The target is a DUF6438 domain-containing protein from Snuella.

Target sequence: MNLASYFKNNHKELPKLSEAFIKLSKGKSLNGCPVFDLWLFENGHVIYHGIDNVEKTGTYNGSVPQETIEKLKTCLNSIKPEDIGEAKGRDKALSILKTPNKKIVFQASKTKRSLYEINKVLEYIAENI

Starting minibinder sequence: QLSAADVREALEYYRKGGPKEEGEYAYVSPEAIDRQEAELEQALKDPRALREFLREFERLYLQ

Backbone model:
């Protein structure tokens, strides 16, 4: 069954993952932090894939208001190198923020300002999807 | 299928500064690279650990 054709007349089409304007990935760690991938699209659609140490495993779909999208765009444009901080401590998860032109590897607890805010907003979305 | 050699090549790419095209941008610190190299060397001691490491590396860095 083709799910896209099933929903075509009355529901949103499923987006291609390559079209996400933000992807957040959380890596494995010794501290048992949540492991997941999150894709966010400019129209507010969200795809979440829970992997380990999460309440929801597998793939889920959701949405966020355009206000959230615009806030994230503003924060992305404001990231400075000093916001990234250090990636020390092998027991802490590495996080990867990916956009069409950026790839930033960071530890969530070491970030500042715009990058800290982006990570907090995305973690909130993943926790409440 | 990703190999240990592929991982080392990817880490060297990031160590040399990553993308060179105008408008493209990657931040992978030397500390993060060193961590991934150490984890690869540990994973090489056990085929199951290596398969898990390679899958995770591909998800985080190459997808």
């Amino acid at each position: 069954m083709n799910l896209a054709s099933y929903f075509k007349n009355n529901h949103k089409e499923l987006p291609k993952l390559s079209e996400a304007f933000i992807k957040l990935s959380k890596g494995k760690s010794l501290n048992g932090c949540p492991v997941f991938d999150l894709w966010l699209f400019e129209n507010g659609h969200v795809i979440y894939h829970g992997i380990d140490n999460v309440e929801k495993t597998g793939t889920y779909n959701g949405s966020v208001p355009q206000e959230t999208i615009e806030k994230l765009k503003t924060c992305l444009n404001s990231i400075k190198p000093e916001d990234i901080g250090e990636a020390k401590g092998r027991d802490k998860a590495l996080s990867i923020l990916k956009t069409p032109n950026k790839k930033i590897v960071f530890q969530a607890s070491k970030t500042k300002r715009s990058l800290y805010e982006i990570n907090k907003v995305l973690e909130y979305i993943a926790e409440n999807i | 299928q990703l190999s240990a050699a592929d991982v080392r090549e990817a880490l060297e790419y990031y160590r040399k500064g990553g993308p060179k095209e105008e408008g493209e941008y990657a931040y992978v610190s030397p500390e993060a690279i060193d961590r991934q190299e150490a984890e690869l060397e540990q994973a090489l001691k056990d085929p199951r650990a290596l398969r898990e490491f390679l899958r995770e590396f591909e998800r985080l860095y190459l997808q």

All structures described here are computed, and every effect on binding comes from a calculation on the modelled interface rather than from an experiment.

## Round 1: R59M

In the R59M variant, the predicted interaction with the target is greatly weakened. R59, in the binder's third helix, forms a salt bridge with target D37, packs against D37 and I51, and hydrogen-bonds to the backbone of K26. Methionine is long and flexible but cannot reproduce these polar interactions, which may be why the variant finds no reliable binding position.

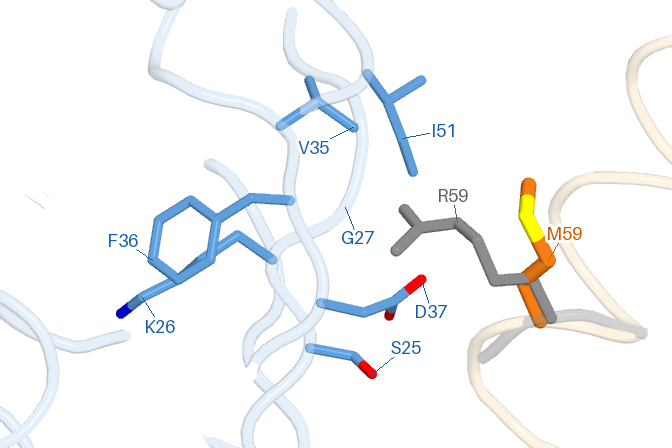
R59M overlaid on the earlier pose near target K26, D37 and I51, with the old side chain gray, the new one orange and target residues blue. Only one of the repeated predictions is pictured each time, with dashes for its possible hydrogen bonds; only those that persist from model to model count as bonds in the text.

## Round 2: E56L/R59E

Our model estimates that E56L/R59E sharply diminishes binding. The complex cannot be placed with confidence. Both swaps lie in the third helix: leucine cannot make E56's hydrogen bond to the backbone of target K28, and glutamate at 59 would face the like charge of target D37. Repulsion is plausible, but the two effects cannot be separated.

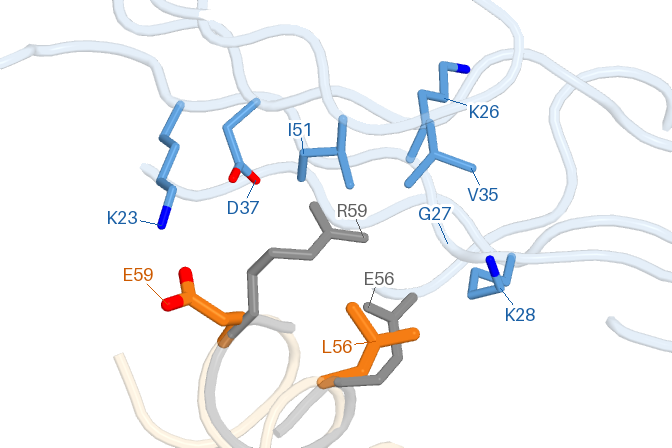
E56L/R59E overlaid on the earlier pose, with target K26, K28, D37 and I51.

## Round 3: L60I

Were the binder to take on L60I, the expected result would be a loss of binding. L60, also in the third helix, rests on target S25, G27 and I96, whereas isoleucine reaches only I96. Elsewhere, binder Y27 loses its packing on target P81 and I104, and binder R35 its hydrogen bond to the G89 backbone. Since the two side chains are isomers, shape is the likely cause: isoleucine branches closer to the backbone.

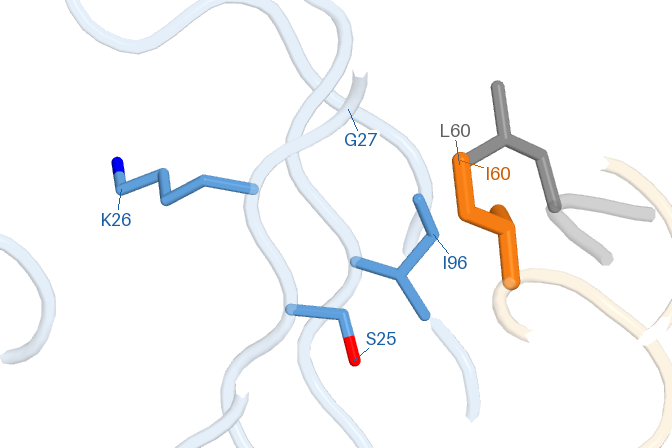
L60I beside target S25, K26, G27 and I96.

## Round 4: V28S

Applied to this binder, V28S is predicted to be highly detrimental to binding. V28 sits in the loop just after the binder's first strand and packs against target V105. Serine is smaller and polar, a poor partner for a valine, and the loss of this hydrophobic contact may explain why no dependable pose emerges.

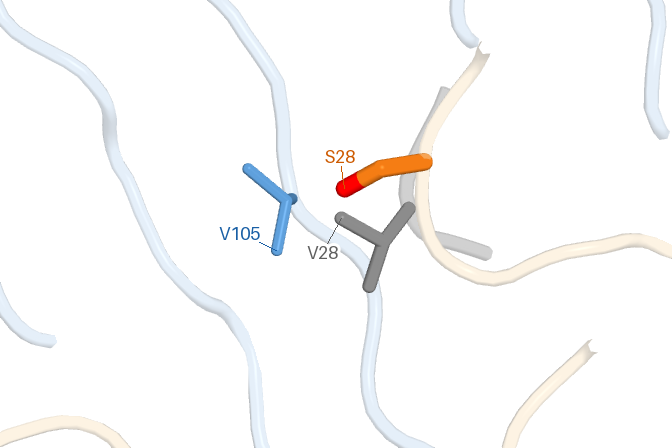
V28S overlaid on the earlier pose, next to target V105.

## Round 5: A38I

In the A38I variant, the modelled interaction with the target is weakened. A38, in the binder's second helix, only grazes target R90. Isoleucine packs against target L94 and V105, but the binder adopts a different pose. The added bulk may not fit the original arrangement, so the new hydrophobic contacts bring no net gain.

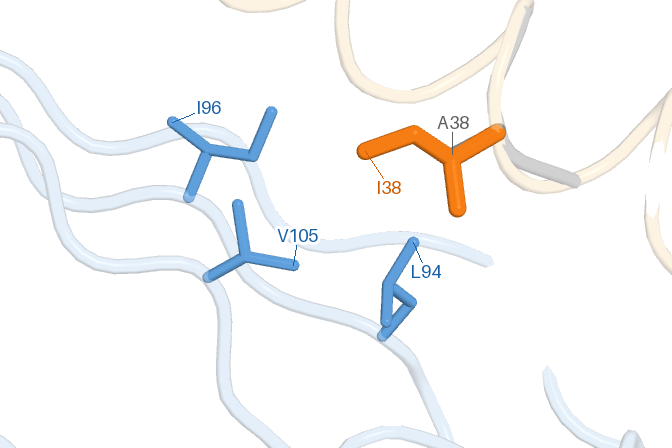
A38I with the old binder overlaid on the new pose, near target L94, I96 and V105.

## Round 6: R59V

Our model estimates that R59V severely diminishes binding. No reliable pose is found. Valine is short and uncharged, able neither to pair with target D37 nor to hydrogen-bond to the K26 backbone. Together with R59M, this suggests that hydrophobic packing cannot stand in for arginine's polar tip.

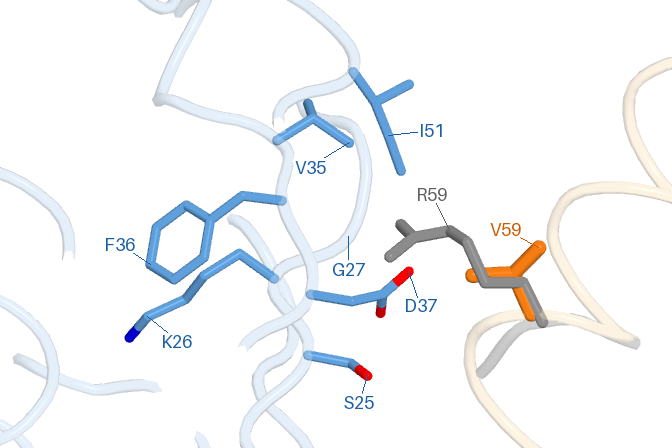
R59V overlaid on the earlier pose, with target K26, D37 and I51.

## Round 7: E24Q

Were the binder to take on E24Q, the predicted result would be a large improvement in binding. E24, in the loop leading into the first strand, makes only glancing contact with target N101. Glutamine packs against N101, and later models also show it hydrogen-bonding to the backbone of target P100. Its amide can donate a hydrogen bond to a backbone carbonyl, as a charged glutamate cannot, which may account for the gain even though binder Y27 loses its packing on target P81 and I104. The E24Q variant becomes the working design.

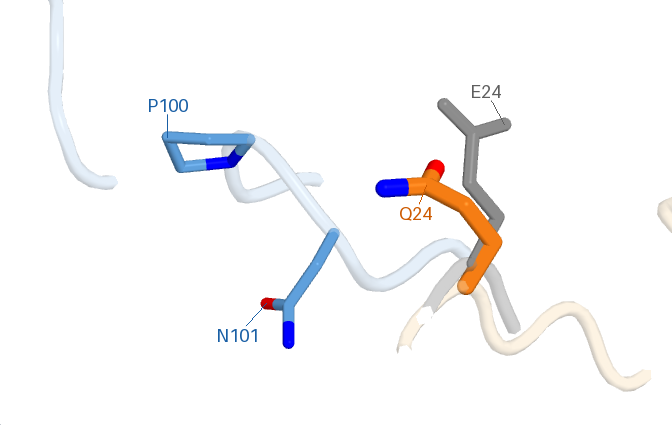
E24Q beside target P100 and N101.

## Round 8: Y27W

Applied to the working design, Y27W is predicted to be beneficial for binding. Y27, in the binder's first strand, packs on target I84 while its backbone pairs with K103 and V105. Tryptophan keeps that pairing and lies against target I79, K80, P81, K102 and I104, although binder Y25 gives up its own contact with I104. The larger ring probably covers more of this patch, where lysine stems add to the nonpolar surface. Y27W joins E24Q in the working design.

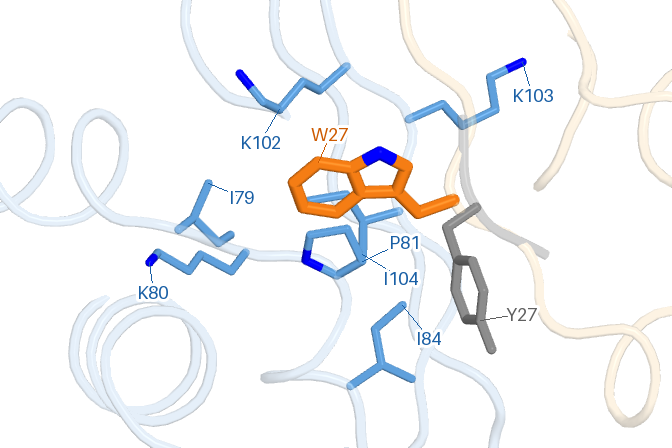
Y27W among target I79, K80, P81, I84, K102 and I104.

## Round 9: R59M

In the R59M variant of the updated working design, the predicted interaction is greatly weakened. Here R59 hydrogen-bonds to the backbone of target F36 as well as K26, alongside its D37 salt bridge and packing on I51. With methionine the pose is again uncertain, so the gains at binder positions 24 and 27 apparently cannot compensate for losing this network.

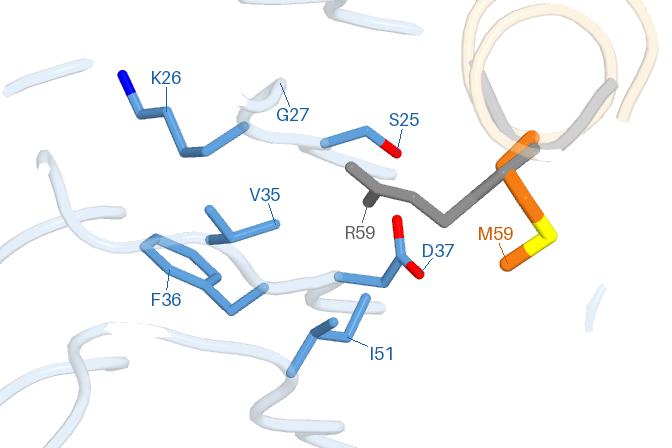
R59M overlaid on the earlier pose, with target K26, F36, D37 and I51.

## Round 10: Y61R

Our model estimates that Y61R strongly diminishes binding. Y61, near the end of the third helix, packs on target I96 and hydrogen-bonds through its backbone to K103. Arginine retains the hydrogen bond but not the packing. It also brings a positive charge to a hydrophobic patch near target K98 and K103, which is a likely source of the penalty.

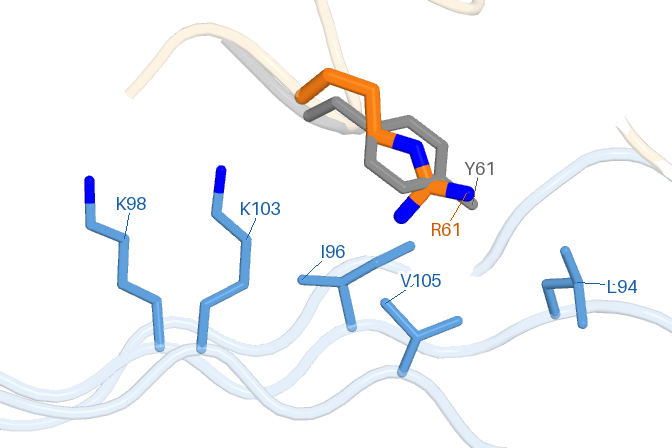
Y61R near target L94, I96, K98, K103 and V105.

## Round 11: Y25F/R35K

Were the binder to take on Y25F/R35K, the expected result would be a large loss of binding. Y25, in the first strand, pairs backbone to backbone with target N101 and K103 and packs on K102. R35, in the second helix, hydrogen-bonds to the backbones of target G89 and K92 and packs on R90 and L94. In the variant the binder shifts, with F25 moving to target G62, S63, N128 and I129, and K35 holding no lasting contact. Both swaps are conservative, and either the missing hydroxyl or the missing guanidinium group could be responsible.

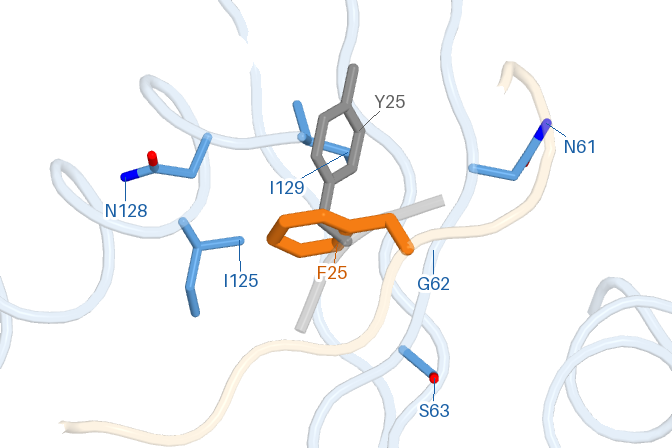
Y25F with the old binder overlaid on the new pose, near target G62, S63, N128 and I129.

## Round 12: L60V

Applied to the working design, L60V is predicted to be very detrimental to binding. Valine keeps leucine's contact with target I96 and gains a backbone hydrogen bond to K98, but no longer reaches S25 or G27. Binder Y61 also comes away from I96. As with L60I, early branching seems to fit this surface poorly, and it is generally less favorable within a helix.

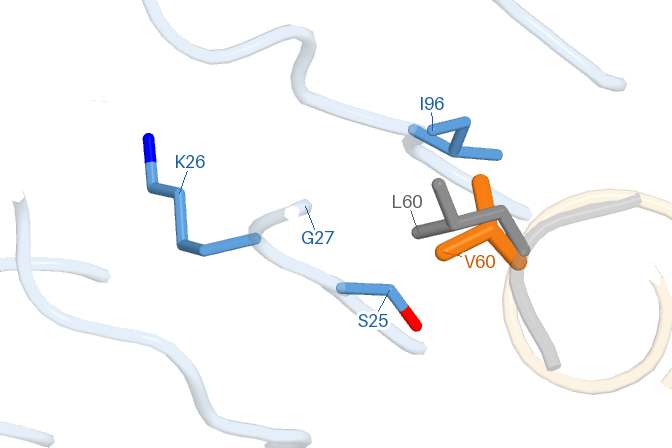
L60V beside target S25, K26, G27 and I96.

## Round 13: V28T

In the V28T variant, the computed interaction with the target is much weakened. The model cannot settle on a pose. Threonine has nearly the shape of valine but replaces a methyl group with a hydroxyl. Read alongside V28S, this suggests that the contact with target V105 depends on a nonpolar side chain, and that size alone is not enough.

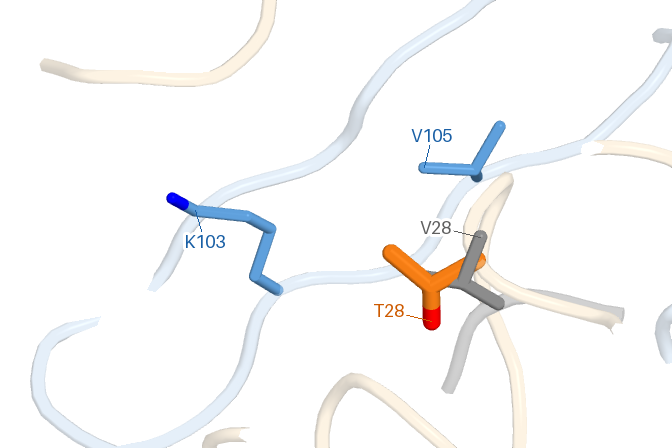
V28T overlaid on the earlier pose, with target K103 and V105.

## Round 14: Q63M

Our model estimates that Q63M leaves binding essentially unchanged. Q63, the binder's C-terminal residue, hydrogen-bonds through its backbone to target K98. Methionine keeps that bond and adds another from the backbone to target K23. Neither involves the binder's side chain, which may explain the indifference, and the swap is not carried forward.

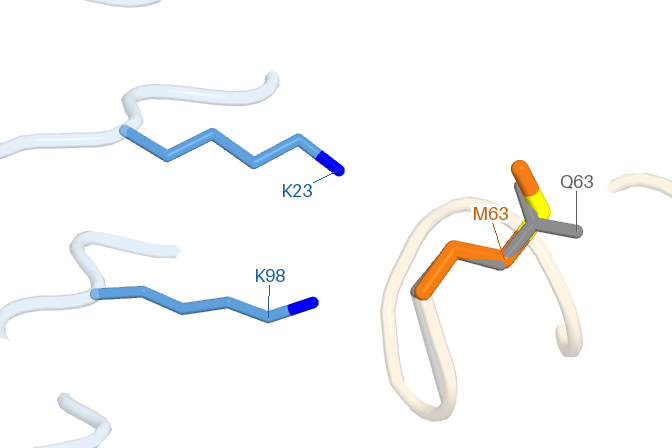
Q63M beside target K23 and K98.

## Round 15: Y25E

Were the binder to take on Y25E, the predicted result would be a large loss of binding. Glutamate might seem a good partner for target K102, on which Y25 packs, yet the binder shifts and E25 makes no persistent contact. The strand pairing at this position disappears, as do binder G23's hydrogen bond to target N101 and binder R35's packing on R90. Tyrosine's side chain may help hold the strand in place, so that even backbone contacts depend on it.

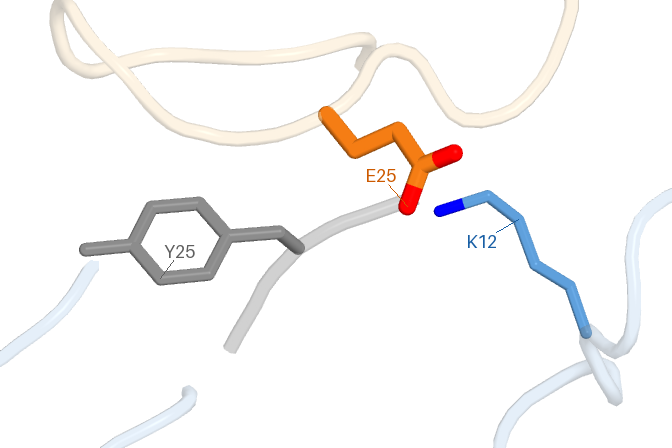
Y25E with the old binder overlaid on the new pose, alongside target K12.

## Round 16: Q24R/L60K

Applied to the working design, Q24R/L60K is predicted to be severely detrimental to binding. No trustworthy pose is obtained. The swaps replace the glutamine that engages target P100 and N101 and the leucine that covers S25, G27 and I96. Both add positive charge against a lysine-rich face and could be repelled, but their individual contributions are unknown.

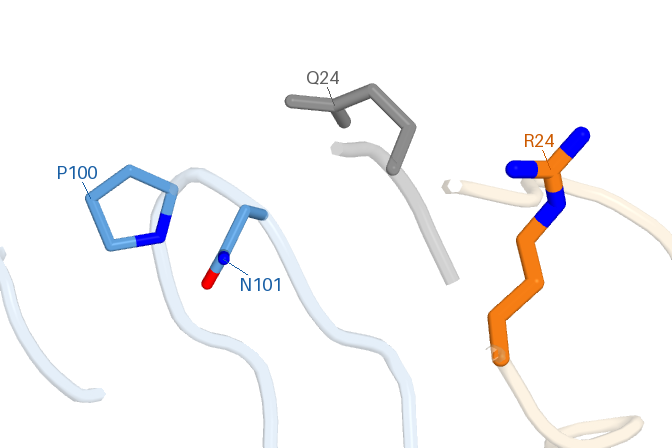
Q24R overlaid on the earlier pose, beside target P100 and N101.

## Round 17: Y61F/Q63L

In the Y61F/Q63L variant, the predicted interaction with the target is strengthened. F61 keeps the backbone hydrogen bond to target K103 but loses the packing on I96, while L63 keeps its backbone bond to K98 and now packs on target K12 and E13. Contacts also appear with the target's N-terminal helix: binder E9 packs on L3, binder Y13 packs on F7, and binder E58 hydrogen-bonds to Y6. This wider interface may explain the gain, though neither swap can be credited alone. Because F61 also lacks the I96 contact, charge looks the likelier problem with Y61R. Both swaps enter the working design.

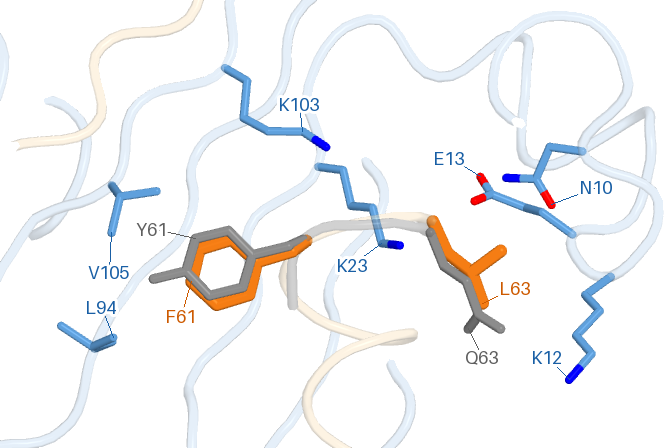
Y61F/Q63L with target K12, E13, L94, K103 and V105.

## The resulting design

The best design overall carries E24Q/Y27W/Y61F/Q63L. It is predicted to bind far better than the starting minibinder, and its interface is modelled with confidence.

Final sequence: QLSAADVREALEYYRKGGPKEEGQYAWVSPEAIDRQEAELEQALKDPRALREFLREFERLFLL

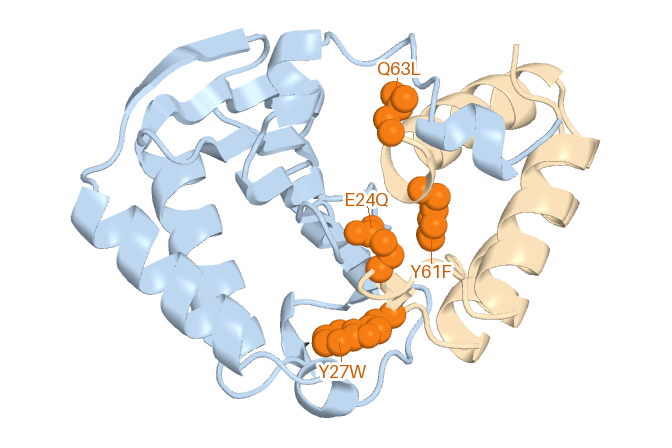
The whole final complex, with the target pale blue, the binder pale orange and the side chains that differ from the start as orange spheres.

The predictions favor a binder whose first strand pairs with target N101, K103 and V105. Around this pairing they favor a neutral amide at binder position 24 for target P100 and N101, tyrosine at 25 against K102, tryptophan at 27 over the patch around P81 and I104, and nonpolar valine at 28 against V105.

In the third helix, the models call for arginine at 59 to engage target D37 and the nearby backbone, and leucine at 60 to span G27 and I96. Phenylalanine at 61 and leucine at 63 are favored as a pair. Binder R35 and E56 both hydrogen-bond to the target's backbone and seem worth keeping, although neither is tested alone.

The predictions argue against replacing R59 with a hydrophobic or acidic residue, and against a hydroxyl at 28, glutamate at 25, isoleucine or valine at 60, added bulk at 38, and arginine at 61 near the target's lysines.